Client: Which surface of the target does this binder cover?

Consultant: The target is a cupin, and the antibody Fv covers one of its loops, the strands beside it and parts of the neighbouring loops. All structures and binding outcomes here are computed, with no experimental measurement behind them.

Client: Here are the sequences, each chain numbered sequentially rather than by an antibody scheme.

Target: MHGTIDVSQAAAEELEKARTSPHGRSARALLHDGHLRHTLLAILDGEVLGDHLKPPAATLHVLSGTFVVRSDGPDLRLDAGQLAVLPGPRHDVTADGDSTGILTTLAD

Starting design: VH: QITLKESGPTLVKPTQTLTLTCTFSGFSLSIWGVGISWIRQPPGKALEWLALINGYDGVENNPSLKSRLTVTKDTSKNQVVLTMTNMDPVDTATYYCARFDQFTAFDYWGQGTLVTVSS VL: DIQMTQSPSSLSTSVGDRVTITCRASQGIHKLLAWYQQKPGKAPKLLIYEASTLQSGVASRFSGSGSGTDFTFTISSLQPEDVATYFCQQKLRFPFTFGQGTKLEIK

Here is the predicted structure of the unmutated complex.
């Protein structure tokens, strides 16, 4: 139970779940330690997570593909290997190509 | 067993402040993509989304009611509280709290509470 | 704000008939649309999310389709317990908005 997460393996598994999902998206908790949360996201090409509130501290690290993050400000395009603070106070997320990433947040 | 229940006054006078409490169980607001909304329905009319709060103290209010709404939470009590100022007879409605899940929609609703605003 | 317009506003038909209700968004919302059933005096119940996916425990006679701006909700064979008001709702953009509803009655 307590151990190392193979992020590459988890990403491949989550992409497969997204492919069998009727809405082309899947997420799962990777780790939580106190307030710290890591969530794996998989979103197929062209699929969208609609508006949701930005947590007070949130970053997205792209493992594969590209995420486009839209907010009230300029669009944020994140390619594989890139990491950024997510814009607030709200945003939506679209995948450009089948995409995976790690969302890191602080829960209250 | 996911449940939500609204509680508070059923009758308020014009200009008074309404305070409603949503008590929930069977889920955590700390789950990413999960939140609680307040949604109201005037008798015989459409549903109107009022606000969403998540486990990170993020709050989004419907801009049509912007300065009148405050939504807070107490996660130790599994409660979300709506405060709405300067009530008017047009605010008479059934008020619901509902769970929002980013991957589905409003999947669980409280039974609702009718709030009547009259002198 | 994204306006959701339903048609028809009311419908009266017979048990066993096919029922079709439409919902139009004022701008593209991809598949980010849900359908709810509300019986008199009760809270809404989620039937369909993501335009076409049945919520767990929902009868297979209910279905949905569409993407972008035009969406359709269908009851393949109307049952007496389906008398209700039906609403669509978009979840692309805050504020989340609902259609005005379609009241379904049996002749």
């Amino acid at each position: 139970m307590h151990g190392t997460i193979d992020v590459s393996q988890a990403a491949a598994e989550e992409l497969e779940k997204a492919r069998t999902s009727p809405h082309g998206r899947s997420a799962r908790a990777l780790l939580h330690d106190g307030h710290l949360r890591h969530t794996l996201l998989a979103i197929l090409d062209g699929e969208v997570l609609g508006d949701h509130l930005k947590p007070p501290a949130a970053t997205l690290h792209v493992l594969s593909g590209t995420f486009v993050v839209r907010s009230d400000g300029p669009d944020l395009r994140l390619d594989a290997g890139q990491l950024a603070v997510l814009p607030g106070p709200r945003h939506d997320v679209t995948a450009d190509g089948d995409s995976t990433g790690i969302l890191t947040t602080l829960a209250d | 067993q996911i449940t939500l229940k609204e509680s508070g006054p059923t009758l308020v006078k014009p200009t008074q402040t309404l305070t409603l409490t949503c008590t929930f169980s069977g889920f955590s607001l700390s789950i990413w993509g999960v939140g609680i909304s307040w949604i109201r329905q005037p008798p015989g009319k459409a549903l109107e989304w009022l606000a969403l709060i998540n486990g990170y103290d993020g709050v989004e209010n419907n801009p049509s009611l912007k300065s009148r709404l405050t939504v807070t939470k107490d996660t130790s009590k599994n409660q979300v509280v709506l405060t709405m100022t300067n009530m008017d007879p047009v605010d008479t409605a059934t008020y619901y709290c509902a769970r929002f899940d980013q991957f589905t929609a409003f999947d669980y609703w409280g039974q609702g509470t009718l709030v009547t605003v009259s002198s | 704000d994204i306006q959701m317009t339903q048609s028809p506003s009311s419908l009266s038909t017979s048990v066993g008939d096919r029922v079709t209700i439409t919902c139009r968004a004022s701008q593209g919302i991809h598949k980010l649309l849900a359908w709810y059933q509300q019986k008199p005096g009760k809270a809404p119940k989620l039937l369909i999310y993501e335009a076409s996916t049945l919520q767990s425990g929902v009868a297979s006679r209910f279905s949905g389709s569409g993407s972008g701006t035009d969406f359709t909700f269908t009851i393949s064979s109307l049952q007496p317990e389906d008398v209700a008001t039906y609403f669509c709702q978009q979840k692309l953009r805050f504020p989340f908005t609902f259609g005005q509803g379609t009241k379904l009655e049996i002749k």

Is heavy Gly55Lys predicted to bind more tightly than the start?

Consultant: No, predicted binding is essentially unchanged. This CDR-H2 glycine only grazes target Asp108, and lysine finds no lasting partner despite that nearby negative charge. The start remains the current lead.

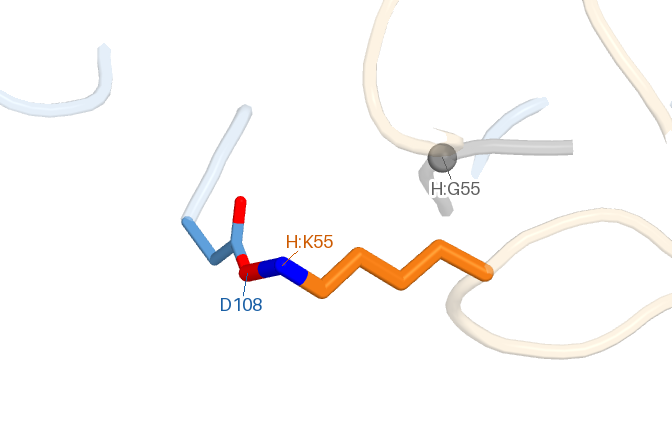
Heavy Gly55Lys near target Asp108, with the old side chain gray, the new one orange and target residues blue. Here and below, any dashes link polar atoms that lie close in one sampled model; the text goes by what most predictions agree on, which may be fewer bonds.

Client: Is heavy Gly58Ser a favourable substitution?

Consultant: Yes, it is predicted to be favourable, and it becomes the current lead. Where glycine hardly reaches target Leu53, serine rests against it and hydrogen-bonds to the backbone of target Lys54. Elsewhere in CDR-H2, heavy Tyr56 gains contact with target Thr105, and heavy Glu60 with target Leu53. A small hydroxyl side chain seems well suited to this stretch of backbone.

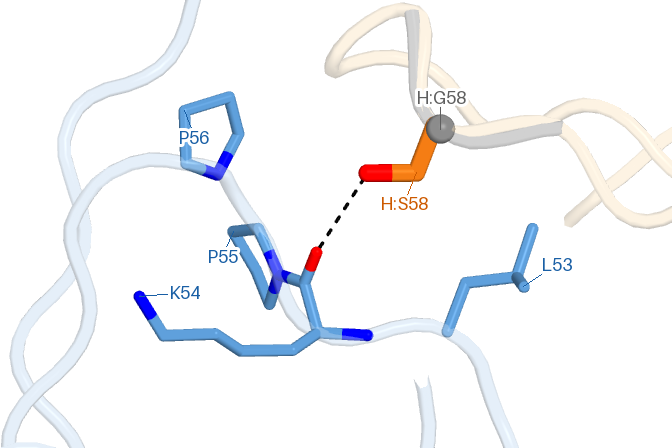
Heavy Gly58Ser beside target Leu53, Lys54, Pro55 and Pro56.

Client: Is light Leu32Phe an improvement over the current lead?

Consultant: No, it is a large predicted setback. The CDR-L1 leucine lies against target Val48. The variant cannot be placed reliably on the target, so crowding by the ring is only a guess.

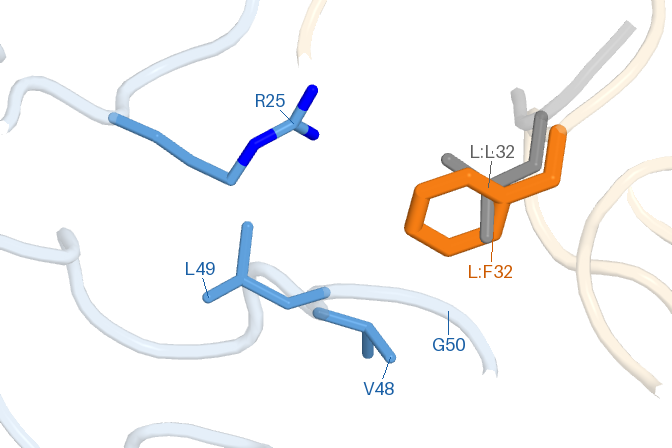
Light Leu32Phe with target Arg25, Val48, Leu49 and Gly50.

Client: After heavy Asn54Asp + Asp57Gly + Glu60Ile, how well does it bind?

Consultant: Far better, by prediction, and all three CDR-H2 substitutions enter the current lead. Heavy Gly57 removes a negative charge close to target Asp108. Heavy Ile60 gives up a salt bridge to target Arg90 but offers target Leu53 a hydrophobic neighbour, while heavy position 54 touches that leucine before and after. Less repulsion and better nonpolar packing may both help, but this step cannot separate them.

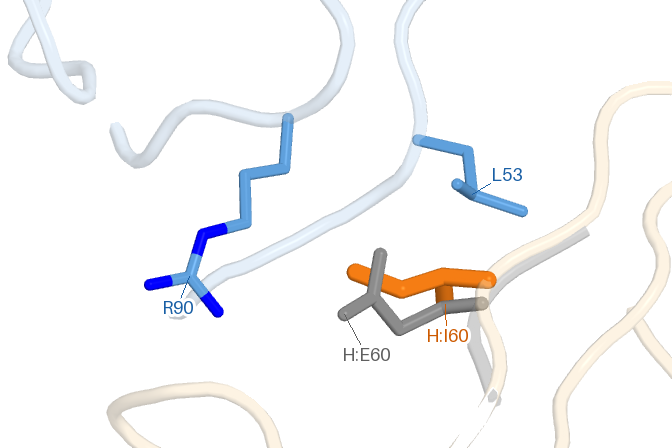
Heavy Glu60Ile with target Leu53 and Arg90.

Client: Rate heavy Gly55Ala + heavy Gln102Arg + light Glu50Arg as positive, negative or null for affinity.

Consultant: Null is the prediction, so the current lead stays. In CDR-H3, heavy Arg102 still touches target His52 but loses glutamine's contact with target Leu49 and its hydrogen bond to the target Gly50 backbone. In CDR-L2, light Arg50 trades a salt bridge with target Arg25 for one with target Glu47, leaving two arginines close together. Heavy Ala55 has no stable contact. Gains and losses may cancel.

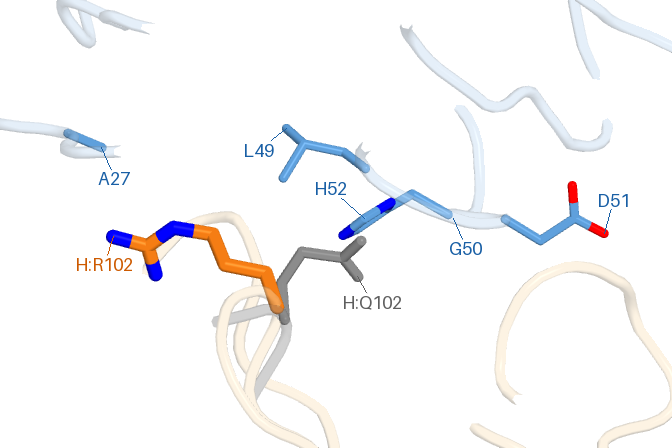
Heavy Gln102Arg with target Leu49, Gly50, Asp51 and His52.

Client: Does light Leu32Phe tighten binding when made on this current lead?

Consultant: No, predicted binding is much weaker. Phenylalanine meets target Val48 as leucine does, while heavy Gln102 loses touch with target Leu49. These small shifts hardly explain so large a drop, though a rigid ring may fit poorly here.

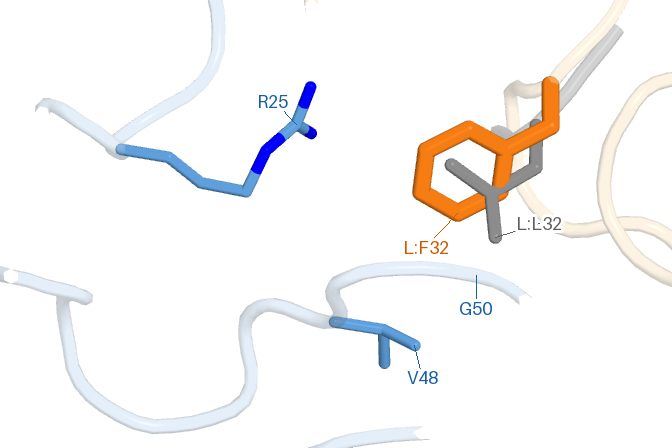
Light Leu32Phe with target Arg25, Val48 and Gly50.

Client: Would you call heavy Ser58Asp favourable?

Consultant: No, it is modelled as strongly unfavourable. Aspartate still touches target Leu53, but the hydrogen bond to the target Lys54 backbone disappears, and heavy Leu52 and Asp54 both lose contact with that leucine. A charged carboxylate, unable to donate a hydrogen bond, is probably a poor replacement for the hydroxyl.

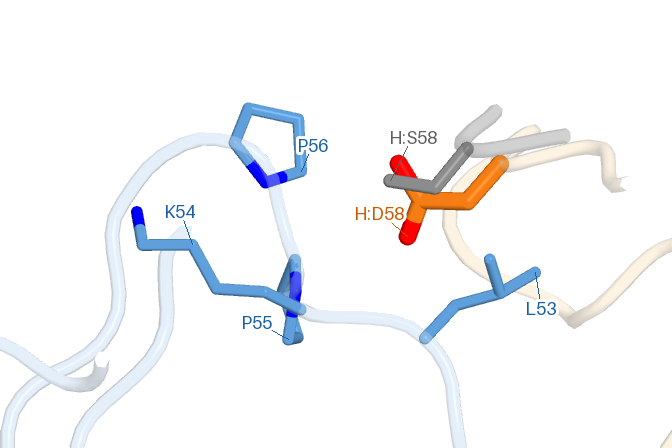
Heavy Ser58Asp beside target Leu53, Lys54, Pro55 and Pro56.

Client: Does heavy Ser58Phe + heavy Val59Met + light Phe94Trp improve on the current lead?

Consultant: No, predicted binding goes backward. Heavy Phe58 touches target Leu53, Lys54 and Pro89 but lacks serine's hydrogen bond, and heavy Met59 loses valine's faint contact with target Leu53. In CDR-L3, light Trp94 keeps phenylalanine's contacts and adds a hydrogen bond to the target Pro89 backbone. Nearby, heavy Tyr56 loses its hydrogen bond to target Thr105, and heavy Ile60 leaves target Leu53. The added bulk may disturb CDR-H2, but no single substitution can be blamed.

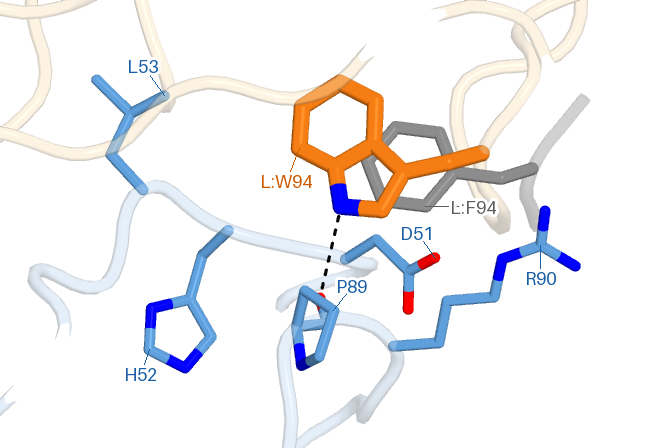
Light Phe94Trp with target Asp51, His52, Pro89 and Arg90.

Client: How well does it bind after light Phe94Asn?

Consultant: Much less well, according to the prediction. Asparagine keeps the backbone hydrogen bond to target Asp51 and adds one from its side chain, but the ring's packing against target Asp51, His52 and Arg90 is gone. A polar contact apparently cannot replace that broad surface.

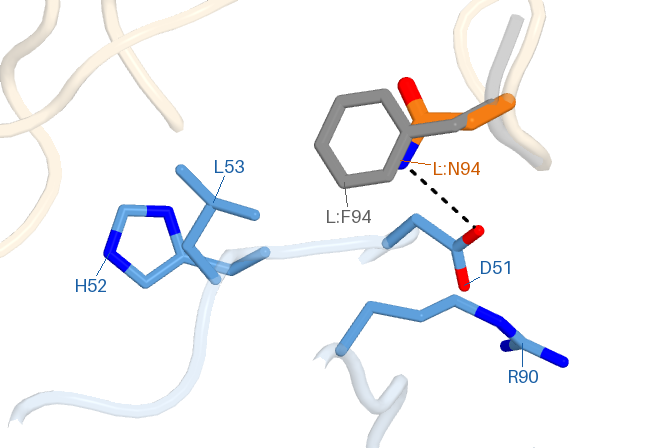
Light Phe94Asn with target Asp51, His52, Leu53 and Arg90.

Client: How do you rate heavy Tyr56Phe + heavy Phe103Met + light Phe96Ile for affinity?

Consultant: Negative, as computed. Without the hydroxyl, heavy Phe56 cannot hydrogen-bond to target Thr105, and it exchanges contact with target Pro56 for target Arg37. Heavy Met103 in CDR-H3 still covers target Ser26, Ala27 and Leu49 but misses target Arg25. Light Ile96 loses a marginal contact with target Asp51. Any of these could contribute.

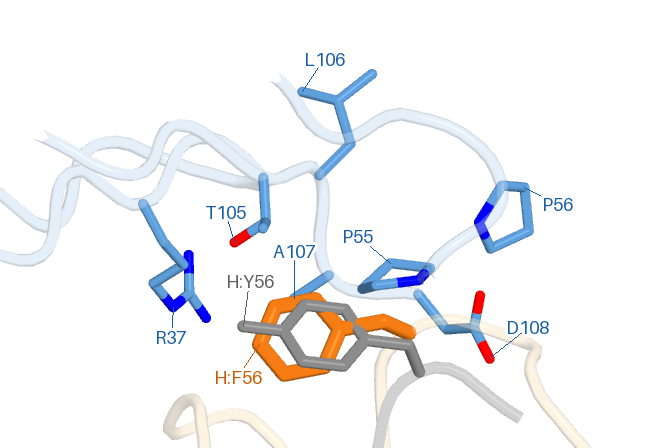
Heavy Tyr56Phe with target Arg37, Pro55, Pro56 and Thr105.

Client: Does light Glu50Tyr bind more tightly than the current lead?

Consultant: Yes, it is predicted to bind much more tightly, and it is carried forward. Glutamate touches target His23 and forms a salt bridge with target Arg25. Tyrosine lies against both and hydrogen-bonds to target Glu47 and the target Val48 backbone. The heavy Phe103 backbone also gains a hydrogen bond to target Arg25, whose charge is no longer close to light Lys91. A ring with a polar tip seems to serve this patch better than a charge pair.

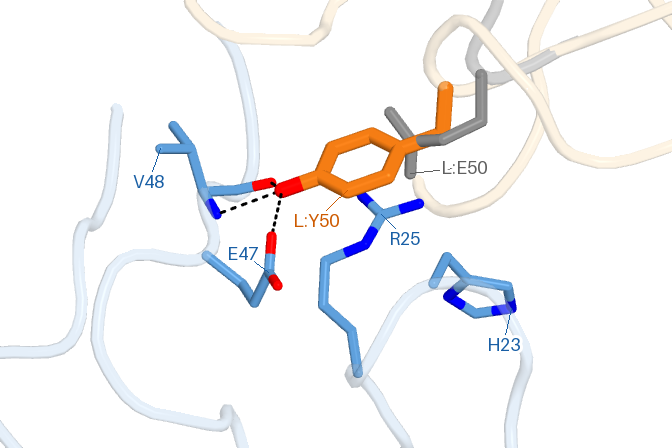
Light Glu50Tyr with target His23, Arg25, Glu47 and Val48.

Client: Is heavy Phe100Tyr a favourable change?

Consultant: It is predicted to be neutral, and is not kept. Either ring at this CDR-H3 position only brushes target Asp51, so the hydroxyl seems to have little to do.

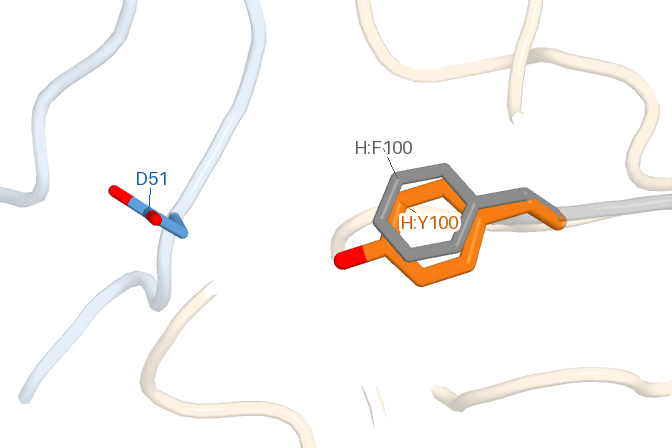
Heavy Phe100Tyr near target Asp51.

Client: Is light Phe94Tyr an improvement?

Consultant: No, it is modelled as on par, so phenylalanine stays. Tyrosine preserves the packing against target Asp51, His52 and Arg90 and reaches target Leu53, though a backbone hydrogen bond to target Arg90 is lost. Compared with asparagine, this suggests that the ring is what matters.

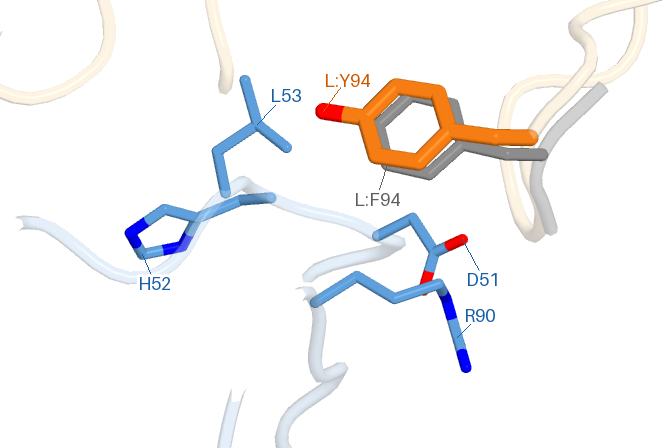
Light Phe94Tyr with target Asp51, His52, Leu53 and Arg90.

Client: After light Tyr50Leu, how does binding fare?

Consultant: It is expected to be weaker. Leucine still touches target His23 and Arg25 but cannot make tyrosine's hydrogen bonds to target Glu47 and Val48. Light Leu32 also loses contact with target Gly50. Nonpolar packing appears to supply only part of what tyrosine offers.

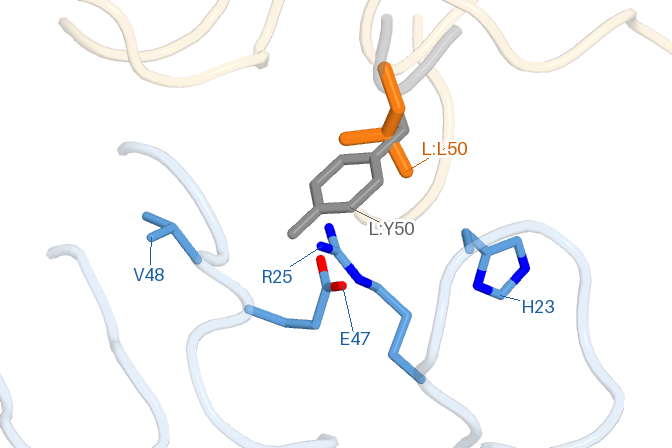
Light Tyr50Leu with target His23, Arg25, Glu47 and Val48.

Client: Is light Tyr50Ile positive, negative or null for affinity?

Consultant: Negative, by prediction. Like leucine, isoleucine keeps target His23 and Arg25 and forfeits the hydrogen bonds. Changing the branching does not restore binding in the model, which again points to tyrosine's ring and hydroxyl.

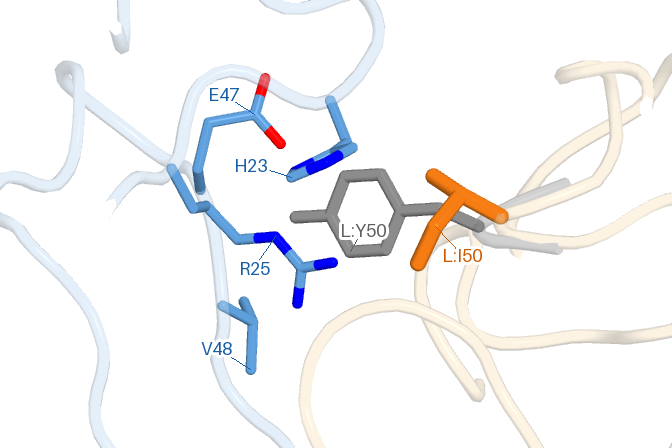
Light Tyr50Ile with target His23, Arg25, Glu47 and Val48.

Client: Does light Leu92Ala give tighter binding?

Consultant: No, computed binding is about the same, and leucine stays. This CDR-L3 residue hydrogen-bonds to target Asp51 backbone to backbone, which alanine can also do. Light Arg93 loses its salt bridge to that aspartate, with no evident net cost.

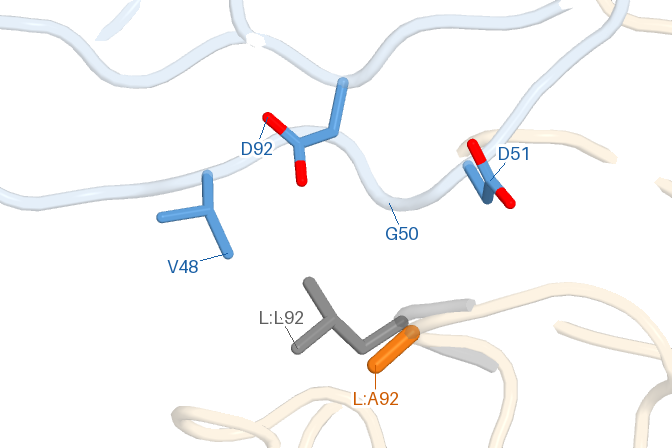
Light Leu92Ala with target Val48, Gly50, Asp51 and Asp92.

Client: Is heavy Ser30Ala + Gly57Asn + Ile60Phe favourable?

Consultant: It is predicted to be neither favourable nor harmful, and the current lead stands. Heavy Asn57 hydrogen-bonds to target Asp108, which glycine scarcely reaches, but heavy Phe60 has less contact with target Leu53 than isoleucine does. Heavy position 30, in CDR-H1, skims target Arg37 either way. The gain may offset the loss.

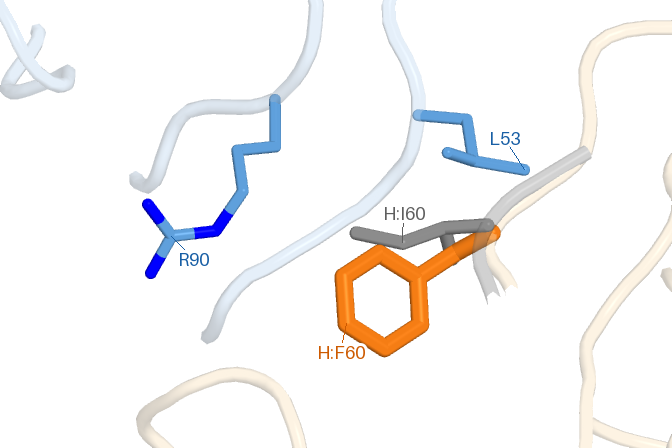
Heavy Ile60Phe with target Leu53 and Arg90.

Client: Does light Thr53Ala improve on the current lead?

Consultant: No, the prediction puts them level, so threonine stays. Both side chains rest against target Pro22, suggesting that this CDR-L2 contact needs no hydroxyl.

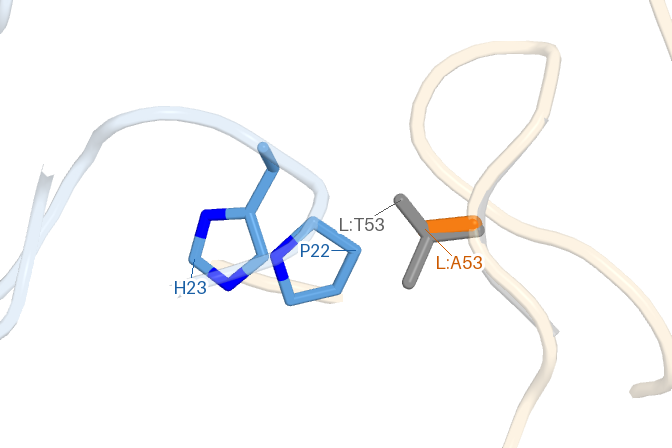
Light Thr53Ala with target Pro22 and His23.

Client: Which design ranks best overall?

Consultant: The one carrying heavy Asn54Asp + Asp57Gly + Gly58Ser + Glu60Ile and light Glu50Tyr. Its predicted binding is far better than the start's, and its interface is modelled with confidence.

Its sequence: VH: QITLKESGPTLVKPTQTLTLTCTFSGFSLSIWGVGISWIRQPPGKALEWLALIDGYGSVINNPSLKSRLTVTKDTSKNQVVLTMTNMDPVDTATYYCARFDQFTAFDYWGQGTLVTVSS VL: DIQMTQSPSSLSTSVGDRVTITCRASQGIHKLLAWYQQKPGKAPKLLIYYASTLQSGVASRFSGSGSGTDFTFTISSLQPEDVATYFCQQKLRFPFTFGQGTKLEIK

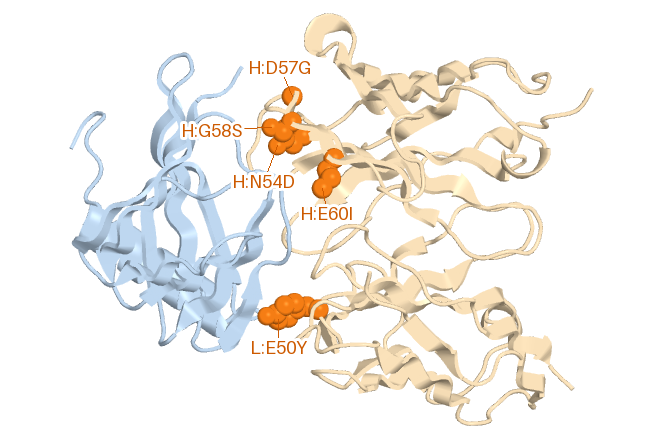
The whole final complex, with the target pale blue, the binder pale orange and side chains that differ from the start as orange spheres.

Client: What does this target want from a binder?

Consultant: The predictions favour close packing and backbone hydrogen bonds along target Gly50 to Pro56, supported by aromatic rings. On the light chain, that means tyrosine at 50 against target His23 and Arg25, phenylalanine or tyrosine at 94 over target Asp51 and His52, and leucine at 32 beside target Val48. On the heavy chain, they favour a small hydroxyl at 58. With less certainty, since those substitutions come in groups, they also favour an uncharged heavy 57 near target Asp108, heavy Ile60 against target Leu53, and keeping heavy Tyr56 and Phe103.

They disfavour phenylalanine at light 32, aspartate at heavy 58, asparagine at light 94, and glutamate or aliphatic side chains in place of light Tyr50. Light 53 and 92 tolerate alanine, and the substitutions at heavy 55 and 100, which scarcely reach the target, bring no predicted gain.